# A Nanobody Against a Haloferacaceae DUF7344 Protein

One aspartate on a target helix is ringed by hydrogen bonds from the backbone of four consecutive nanobody residues. It belongs to a DUF7344 domain-containing protein from Haloferacaceae. Every structure here, and every gain, loss or tie, is computed rather than measured.

Target sequence: MIIMTDPDRHWSEMDSHGNEVSLDVTFDLLRSRRRRYILRYLTHHSDTIELQELADQLVACEETPLDDRERLVTSLYHVHLPKLADSGVVTFYPEQRLVEPEATADALLPYLALAANDDVQTDEFSPGCESGVG

Starting nanobody: QVQLQESGGGLVQPGGSLRLSCAASGFTISNYAMYWVRQAPEKGLEWVSTIYGYRGTTYYKESVKGRFTVSRDNAKNTLYLQMNSLKPEDAAQYYCATDDEGSDDFEIAYRGQGTQVTVSS

Predicted complex (target, then binder):
């Protein structure tokens, strides 16, 4: 969104290129089905979320066997949330085990929308995986 | 083709310092998450610290936080671990490592030969 208080400033200072997530980074983040779900969940909630709450959602969505839950939690803590945070699309608080979306994640929304259609058609979704179940 | 070589280990007294180095070849470390892990005889492989590829964000195991600092020199393609205030519990073989980018799980895909850190009076 561009502020129209100064037309000359608008053109030179609001270049969308300064807020880009590179295409290579974008595809690297989105190649993981797990990371696509994480981003959809966080961007829909717009709130700070506990890691354990996110893990519970993924367990339900992926229908993860109970004895594999800790492996999933470990992956969130060491792989997925830090990778997303290092790219600037979330903020991860490892000591508090909290995560929240950043505005930069909005650049990924068009790609997430396209992938959601394919994810529905190619694999199972439990009702807890999707928003708008109504 | 991927090679990781750790160095800088040695014998120090409790409270001493060491700086470990990890020279990488066959890939560019700034494009990957790089890990320091350690292994003592009584323990399996233990995570110590991570530096991530895009912005260089760092994370530490709680017991080393404030004492250890991970860093990298991208021009030399080298990862470092500065270890201060060393304790007997830190004695271990230290490895630098990277994970398997094709897996959604946390799995070490590659590591070097390691360098020994011994802490004794």
């Amino acid at each position: 969104m561009i502020i129209m208080t100064d037309p000359d400033r608008h053109w030179s200072e609001m270049d969308s290129h300064g807020n880009e997530v590179s295409l290579d980074v974008t595809f690297d983040l989105l190649r993981s089905r797990r990371r696509r779900y994480i981003l959809r969940y966080l961007t829909h909630h717009s709130d700070t979320i506990e890691l354990q709450e996110l893990a519970d959602q993924l367990v339900a969505c992926e229908e993860t066997p109970l004895d594999d839950r800790e492996r999933l939690v470990t992956s969130l803590y060491h792989v997925h949330l830090p990778k997303l945070a290092d790219s600037g699309v979330v903020t991860f608080y490892p000591e508090q085990r909290l995560v929240e979306p950043e505005a930069t994640a909005d650049a990924l929304l068009p790609y997430l929308a396209l992938a959601a259609n394919d994810d529905v058609q190619t694999d199972e979704f439990s009702p807890g995986c999707e928003s708008g179940v109504g | 083709q991927v090679q990781l070589q750790e160095s800088g280990g040695g014998l120090v007294q409790p409270g001493g310092s060491l700086r470990l180095s990890c020279a990488a070849s066959g890939f560019t470390i700034s494009n990957y998450a790089m890990y320091w892990v350690r292994q003592a005889p009584e323990k399996g492989l233990e995570w110590v610290s991570t530096i991530y590829g895009y912005r260089g964000t760092t994370y530490y195991k709680e017991s080393v936080k404030g004492r250890f600092t991970v860093s990298r020199d991208n021009a030399k393609n080298t990862l470092y671990l500065q270890m201060n205030s060393l304790k007997p519990e830190d004695a271990a073989q230290y490895y630098c490592a990277t994970d398997d980018e094709g897996s959604d799980d946390f799995e070490i895909a590659y590591r070097g030969q390691g360098t020994q850190v011994t802490v004794s009076s």

Numbering is sequential along each chain and follows no antibody scheme. The binder's CDR2 loop surrounds that aspartate, Asp86, while CDR3 reaches the target's Arg31, Arg34 and the helical surface around His78. Each step modifies the parent, meaning the best design so far.

## Step 1: Y54R, E101D and A109E

Together, Y54R, E101D and A109E rank worse than the parent. In CDR2, Tyr54 rests against the target's Val25, Asp86 and Ser87 and hydrogen-bonds to Asp28, whereas arginine only grazes the surface. In CDR3, shortening Glu101 removes salt bridges to the target's Arg31 and Lys83. Binder position 109 makes no lasting contact in either form. This comparison cannot separate the three effects.

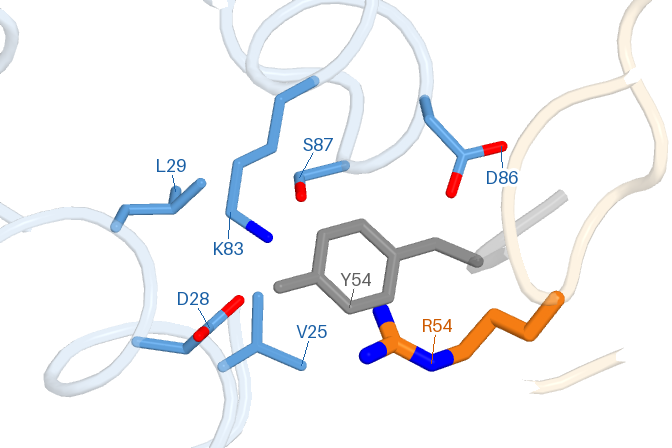
Y54R near Val25, Asp28 and Asp86, with the old side chain gray, the new one orange and target residues blue. Here and below, any dashes link polar atoms that lie close in one sampled model; a bond that most other predictions lack is treated as absent in the text.

## Step 2: Y54R

On its own, Y54R also comes out behind in the prediction. Arginine might seem suited to the target's acidic Asp28 and Asp86, but it forms no salt bridge with either. The loss of the tyrosine's packing and hydrogen bonds probably explains the decline.

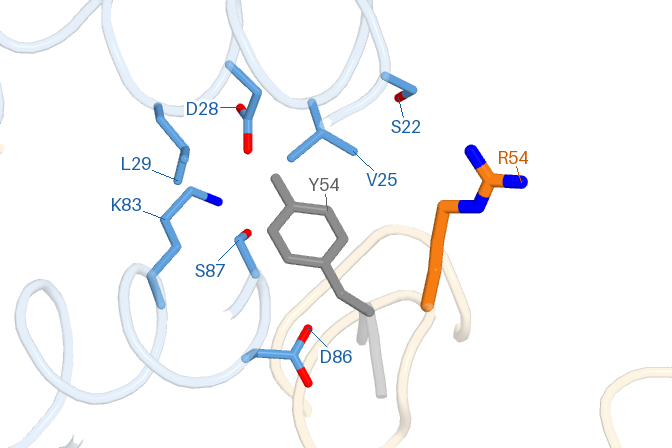
Y54R among the target's Val25, Asp28, Asp86 and Ser87.

## Step 3: F106S

With F106S, computed binding goes down sharply. Phe106 of CDR3 lies against the target's Thr74, His78 and Val79, a patch that a small, polar serine could hardly cover. The variant cannot be placed reliably on the target, which suggests that the ring is an anchor.

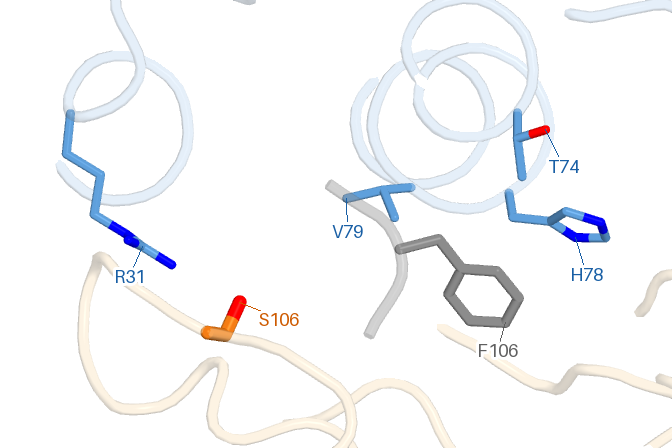
F106S laid onto the parent's pose, beside the target's Thr74, His78 and Val79.

## Step 4: D105M

D105M is predicted to impair binding. Methionine preserves this CDR3 position's contact with the target's Arg71 but gives up the salt bridge to Arg34. That charge pair appears to be worth more than a new contact between binder Trp47 and target Tyr77.

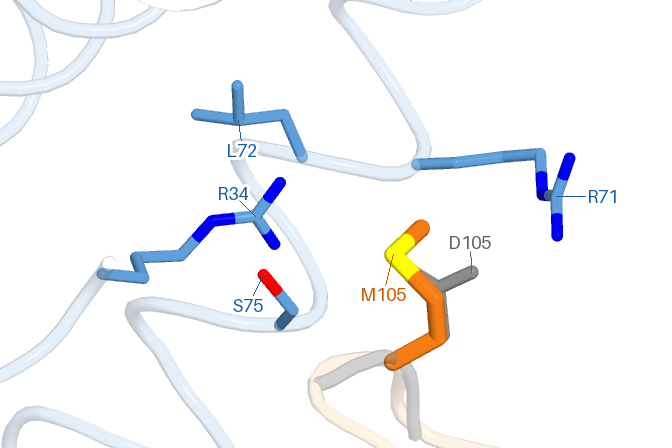
D105M with the target's Arg34 and Arg71.

## Step 5: T57S

T57S outperforms the parent in silico and is carried forward. Serine lacks threonine's methyl group but retains the hydroxyl, and this CDR2 residue still holds the target's Asp86 through both backbone and side chain. Binder Trp47 gains contact with target Tyr77, as it did in the unsuccessful step 4, so the contacts offer no clear explanation.

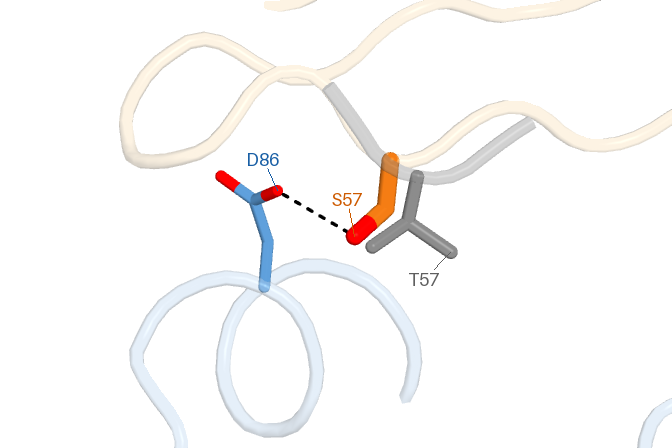
T57S next to the target's Asp86.

## Step 6: G56M

The G56M variant ranks worse. Its backbone hydrogen bond to the target's Asp86 survives, and binder Asp105 even gains a salt bridge to target Arg71. The contacts do not account for the loss, though the CDR2 turn may need glycine's conformational freedom.

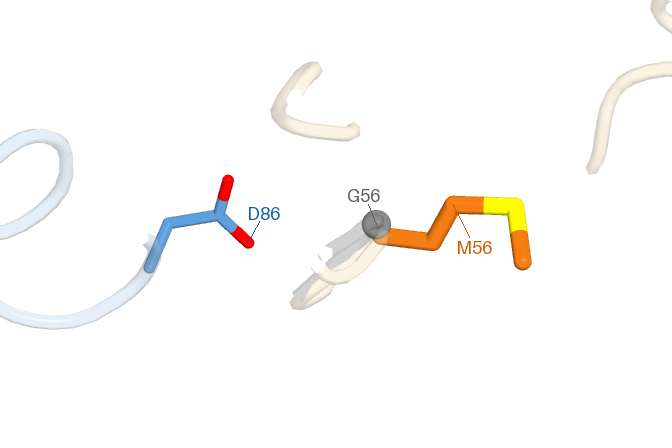
G56M beside the target's Asp86.

## Step 7: D99R

Computed binding goes up with D99R, and this variant becomes the parent. Asp99 of CDR3 scarcely reaches the target's Val79, while the longer arginine packs against it. Arginine's methylene groups may make it a better neighbor for valine than a carboxylate is.

Elsewhere, binder Glu101 loses both its salt bridge to target Arg31 and its unfavorable closeness to Asp28, and binder Trp47 parts from target Tyr77.

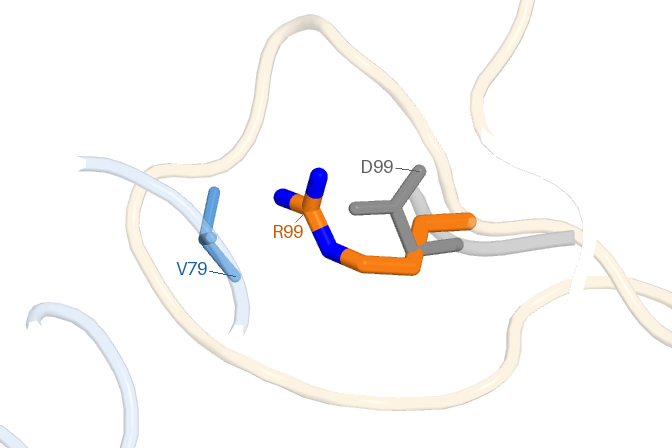
D99R with the target's Val79.

## Step 8: Y52K, G56Y and D104N

Combining Y52K, G56Y and D104N puts the design far behind in the prediction. In the parent, Tyr52 of CDR2 hydrogen-bonds to the backbone of target His78 and covers Pro82, Lys83 and Asp86. Asp104 of CDR3 engages the target's Ser32, Arg34 and His80. The variant alters both residues along with the CDR2 glycine and yields no dependable model of the complex, so no single substitution can be blamed.

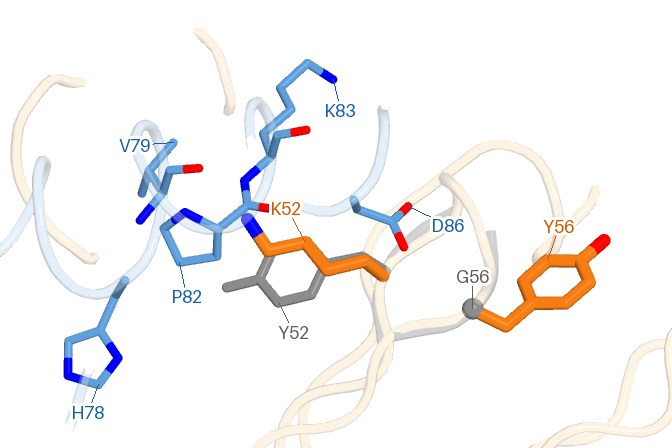
Y52K and G56Y superimposed on the parent's pose, near the target's His78, Pro82 and Asp86.

## Step 9: R55W, D104Q and F106Q

The set R55W, D104Q and F106Q ranks far worse, and its position on the target is uncertain. The parent's Arg55, in CDR2, hydrogen-bonds to the target backbone at Gly18 and Ser87, which tryptophan is unlikely to reproduce. In CDR3, glutamine removes the charge at 104 and the ring at 106. Step 3 makes the missing ring a plausible cause, although all three may contribute.

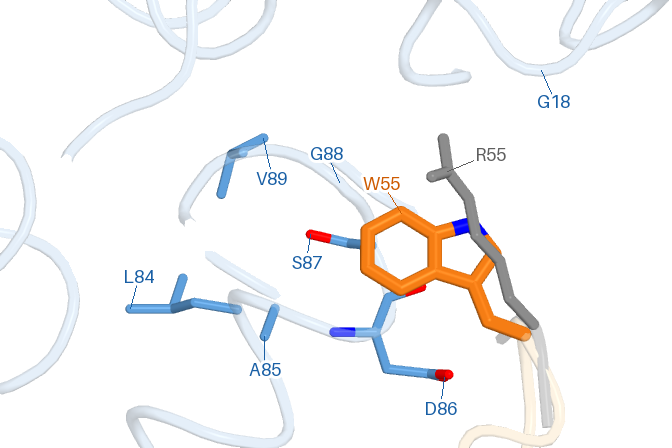
R55W laid onto the parent's pose, with the target's Gly18, Asp86 and Ser87.

## Step 10: Y52M, E101D and G102N

Y52M, E101D and G102N are together predicted to improve binding, and all three are kept. The flexible, nonpolar Met52 still covers the target's Pro82, Lys83 and Asp86, though the hydrogen bond to His78 is gone. In CDR3, Asp101 pairs with target Arg31 instead of Lys83, at the price of approaching Asp28, and Asn102 adds a hydrogen bond to the same arginine.

Meanwhile, binder Tyr54 loses its hydrogen bond to target Asp28 and its packing against Leu29 and Lys83. The net gain belongs to the combination.

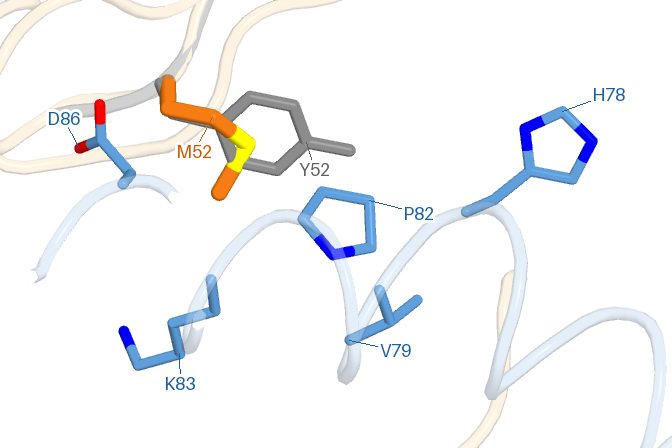
Y52M facing the target's His78, Pro82, Lys83 and Asp86.

## Step 11: R99F

R99F underperforms in silico. Although hydrophobic, phenylalanine fails to maintain arginine's contact with the target's Val79. Binder Asp101 and Asn102 also release target Arg31, with Asp101 turning to Lys83 and Arg35. Reach and flexibility may matter more here than hydrophobicity.

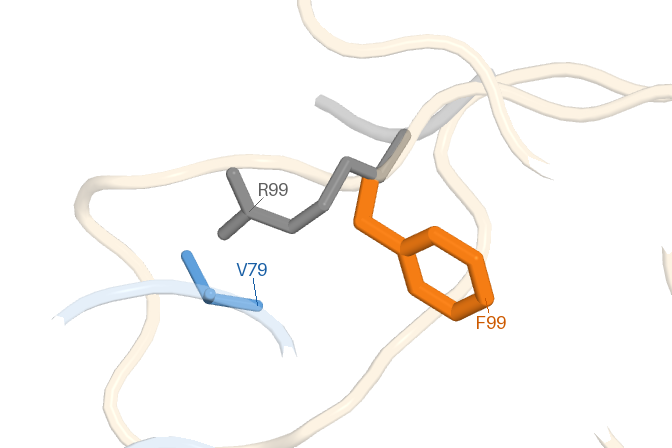
R99F near the target's Val79.

## Step 12: M52H

Computed binding goes down with M52H. Histidine still touches the target's Pro82 and Asp86 but loses Lys83. A compact polar ring probably fits along the lysine's hydrocarbon stem less well than methionine does.

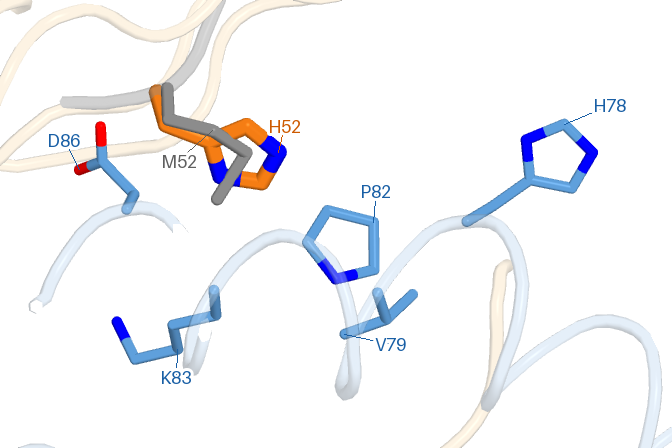
M52H with the target's Pro82, Lys83 and Asp86.

## Step 13: S57T

The reversal S57T ranks about level with the parent, so serine stays. Both residues make the same contacts with the target's Asp86. Serine's advantage in step 5 therefore seems to depend on the surrounding sequence.

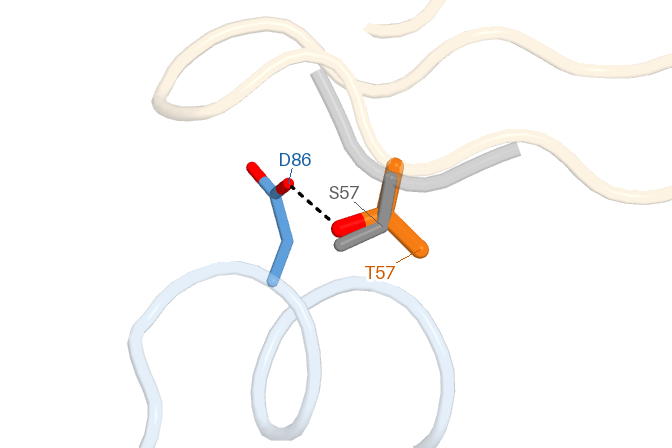
S57T beside the target's Asp86.

## Step 14: S57D

S57D comes out behind in the prediction. The hydrogen bonds from this position to the target's Asp86 vanish, leaving two carboxylates close together, and binder Tyr54 loses contact with target Ser87. Replacing a hydrogen-bond donor with a repelling charge is the likely cause.

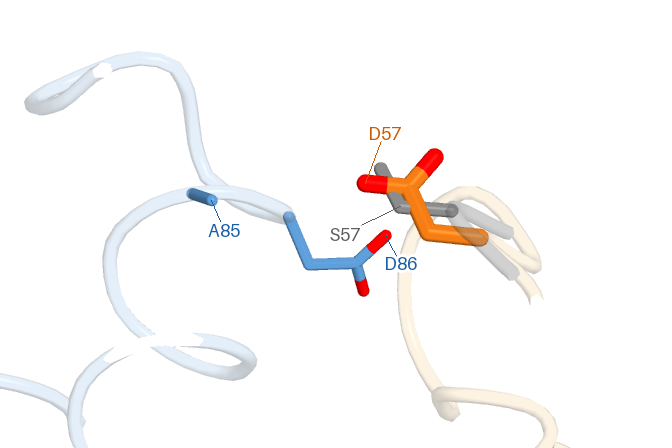
S57D next to the target's Ala85 and Asp86.

## Step 15: N102G

N102G leaves computed binding essentially unchanged, and the parent is retained. Glycine only brushes the target's Arg31, so asparagine's hydrogen bond there apparently adds little. By inference, the gain in step 10 owes more to Y52M, E101D or both.

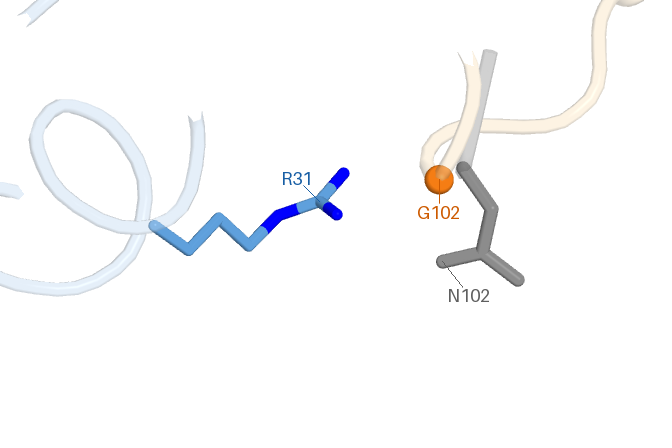
N102G with the target's Arg31.

## The resulting design

The best design is that of step 10, which carries Y52M, T57S, D99R, E101D and G102N. It ranks far better than the starting nanobody, and its interface is predicted with confidence.

Final nanobody: QVQLQESGGGLVQPGGSLRLSCAASGFTISNYAMYWVRQAPEKGLEWVSTIMGYRGSTYYKESVKGRFTVSRDNAKNTLYLQMNSLKPEDAAQYYCATRDDNSDDFEIAYRGQGTQVTVSS

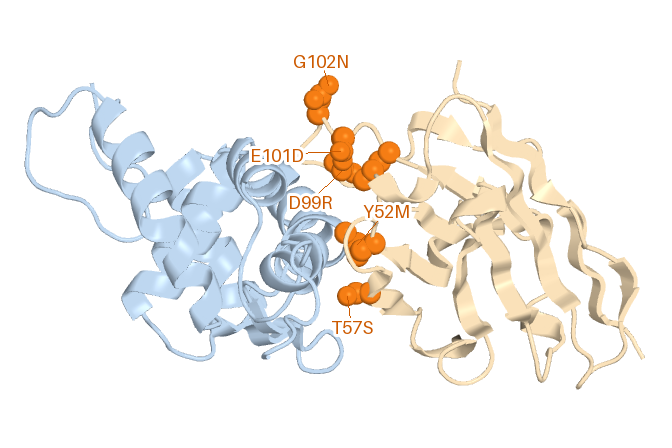
The final complex, with the target pale blue, the binder pale orange and side chains that differ from the start as orange spheres.

## What this target wants from a binder

The predictions favor a CDR2 loop that wraps the target's Asp86 with the backbone of residues 54 to 57. Within it they prefer tyrosine at 54, glycine at 56 and a small hydroxyl side chain at 57. At binder position 52, methionine suits the target's Pro82 and Lys83 surface better than histidine, while the untested Tyr59 covers the target's Pro82, Phe92 and Pro94.

In CDR3, they favor phenylalanine at 106 against the target's Thr74, His78 and Val79, and a long, flexible arginine at 99 reaching the same valine. Acidic residues at 101 and 105 pair with the target's Arg31 and Arg34. Binder Asp104 hydrogen-bonds to target Ser32 but is never varied alone, and position 102 accepts glycine or asparagine.

Predicted binding suffers with arginine at 54, methionine at 56 or 105, aspartate at 57, phenylalanine at 99 and, most severely among the single substitutions, serine in place of the ring at 106.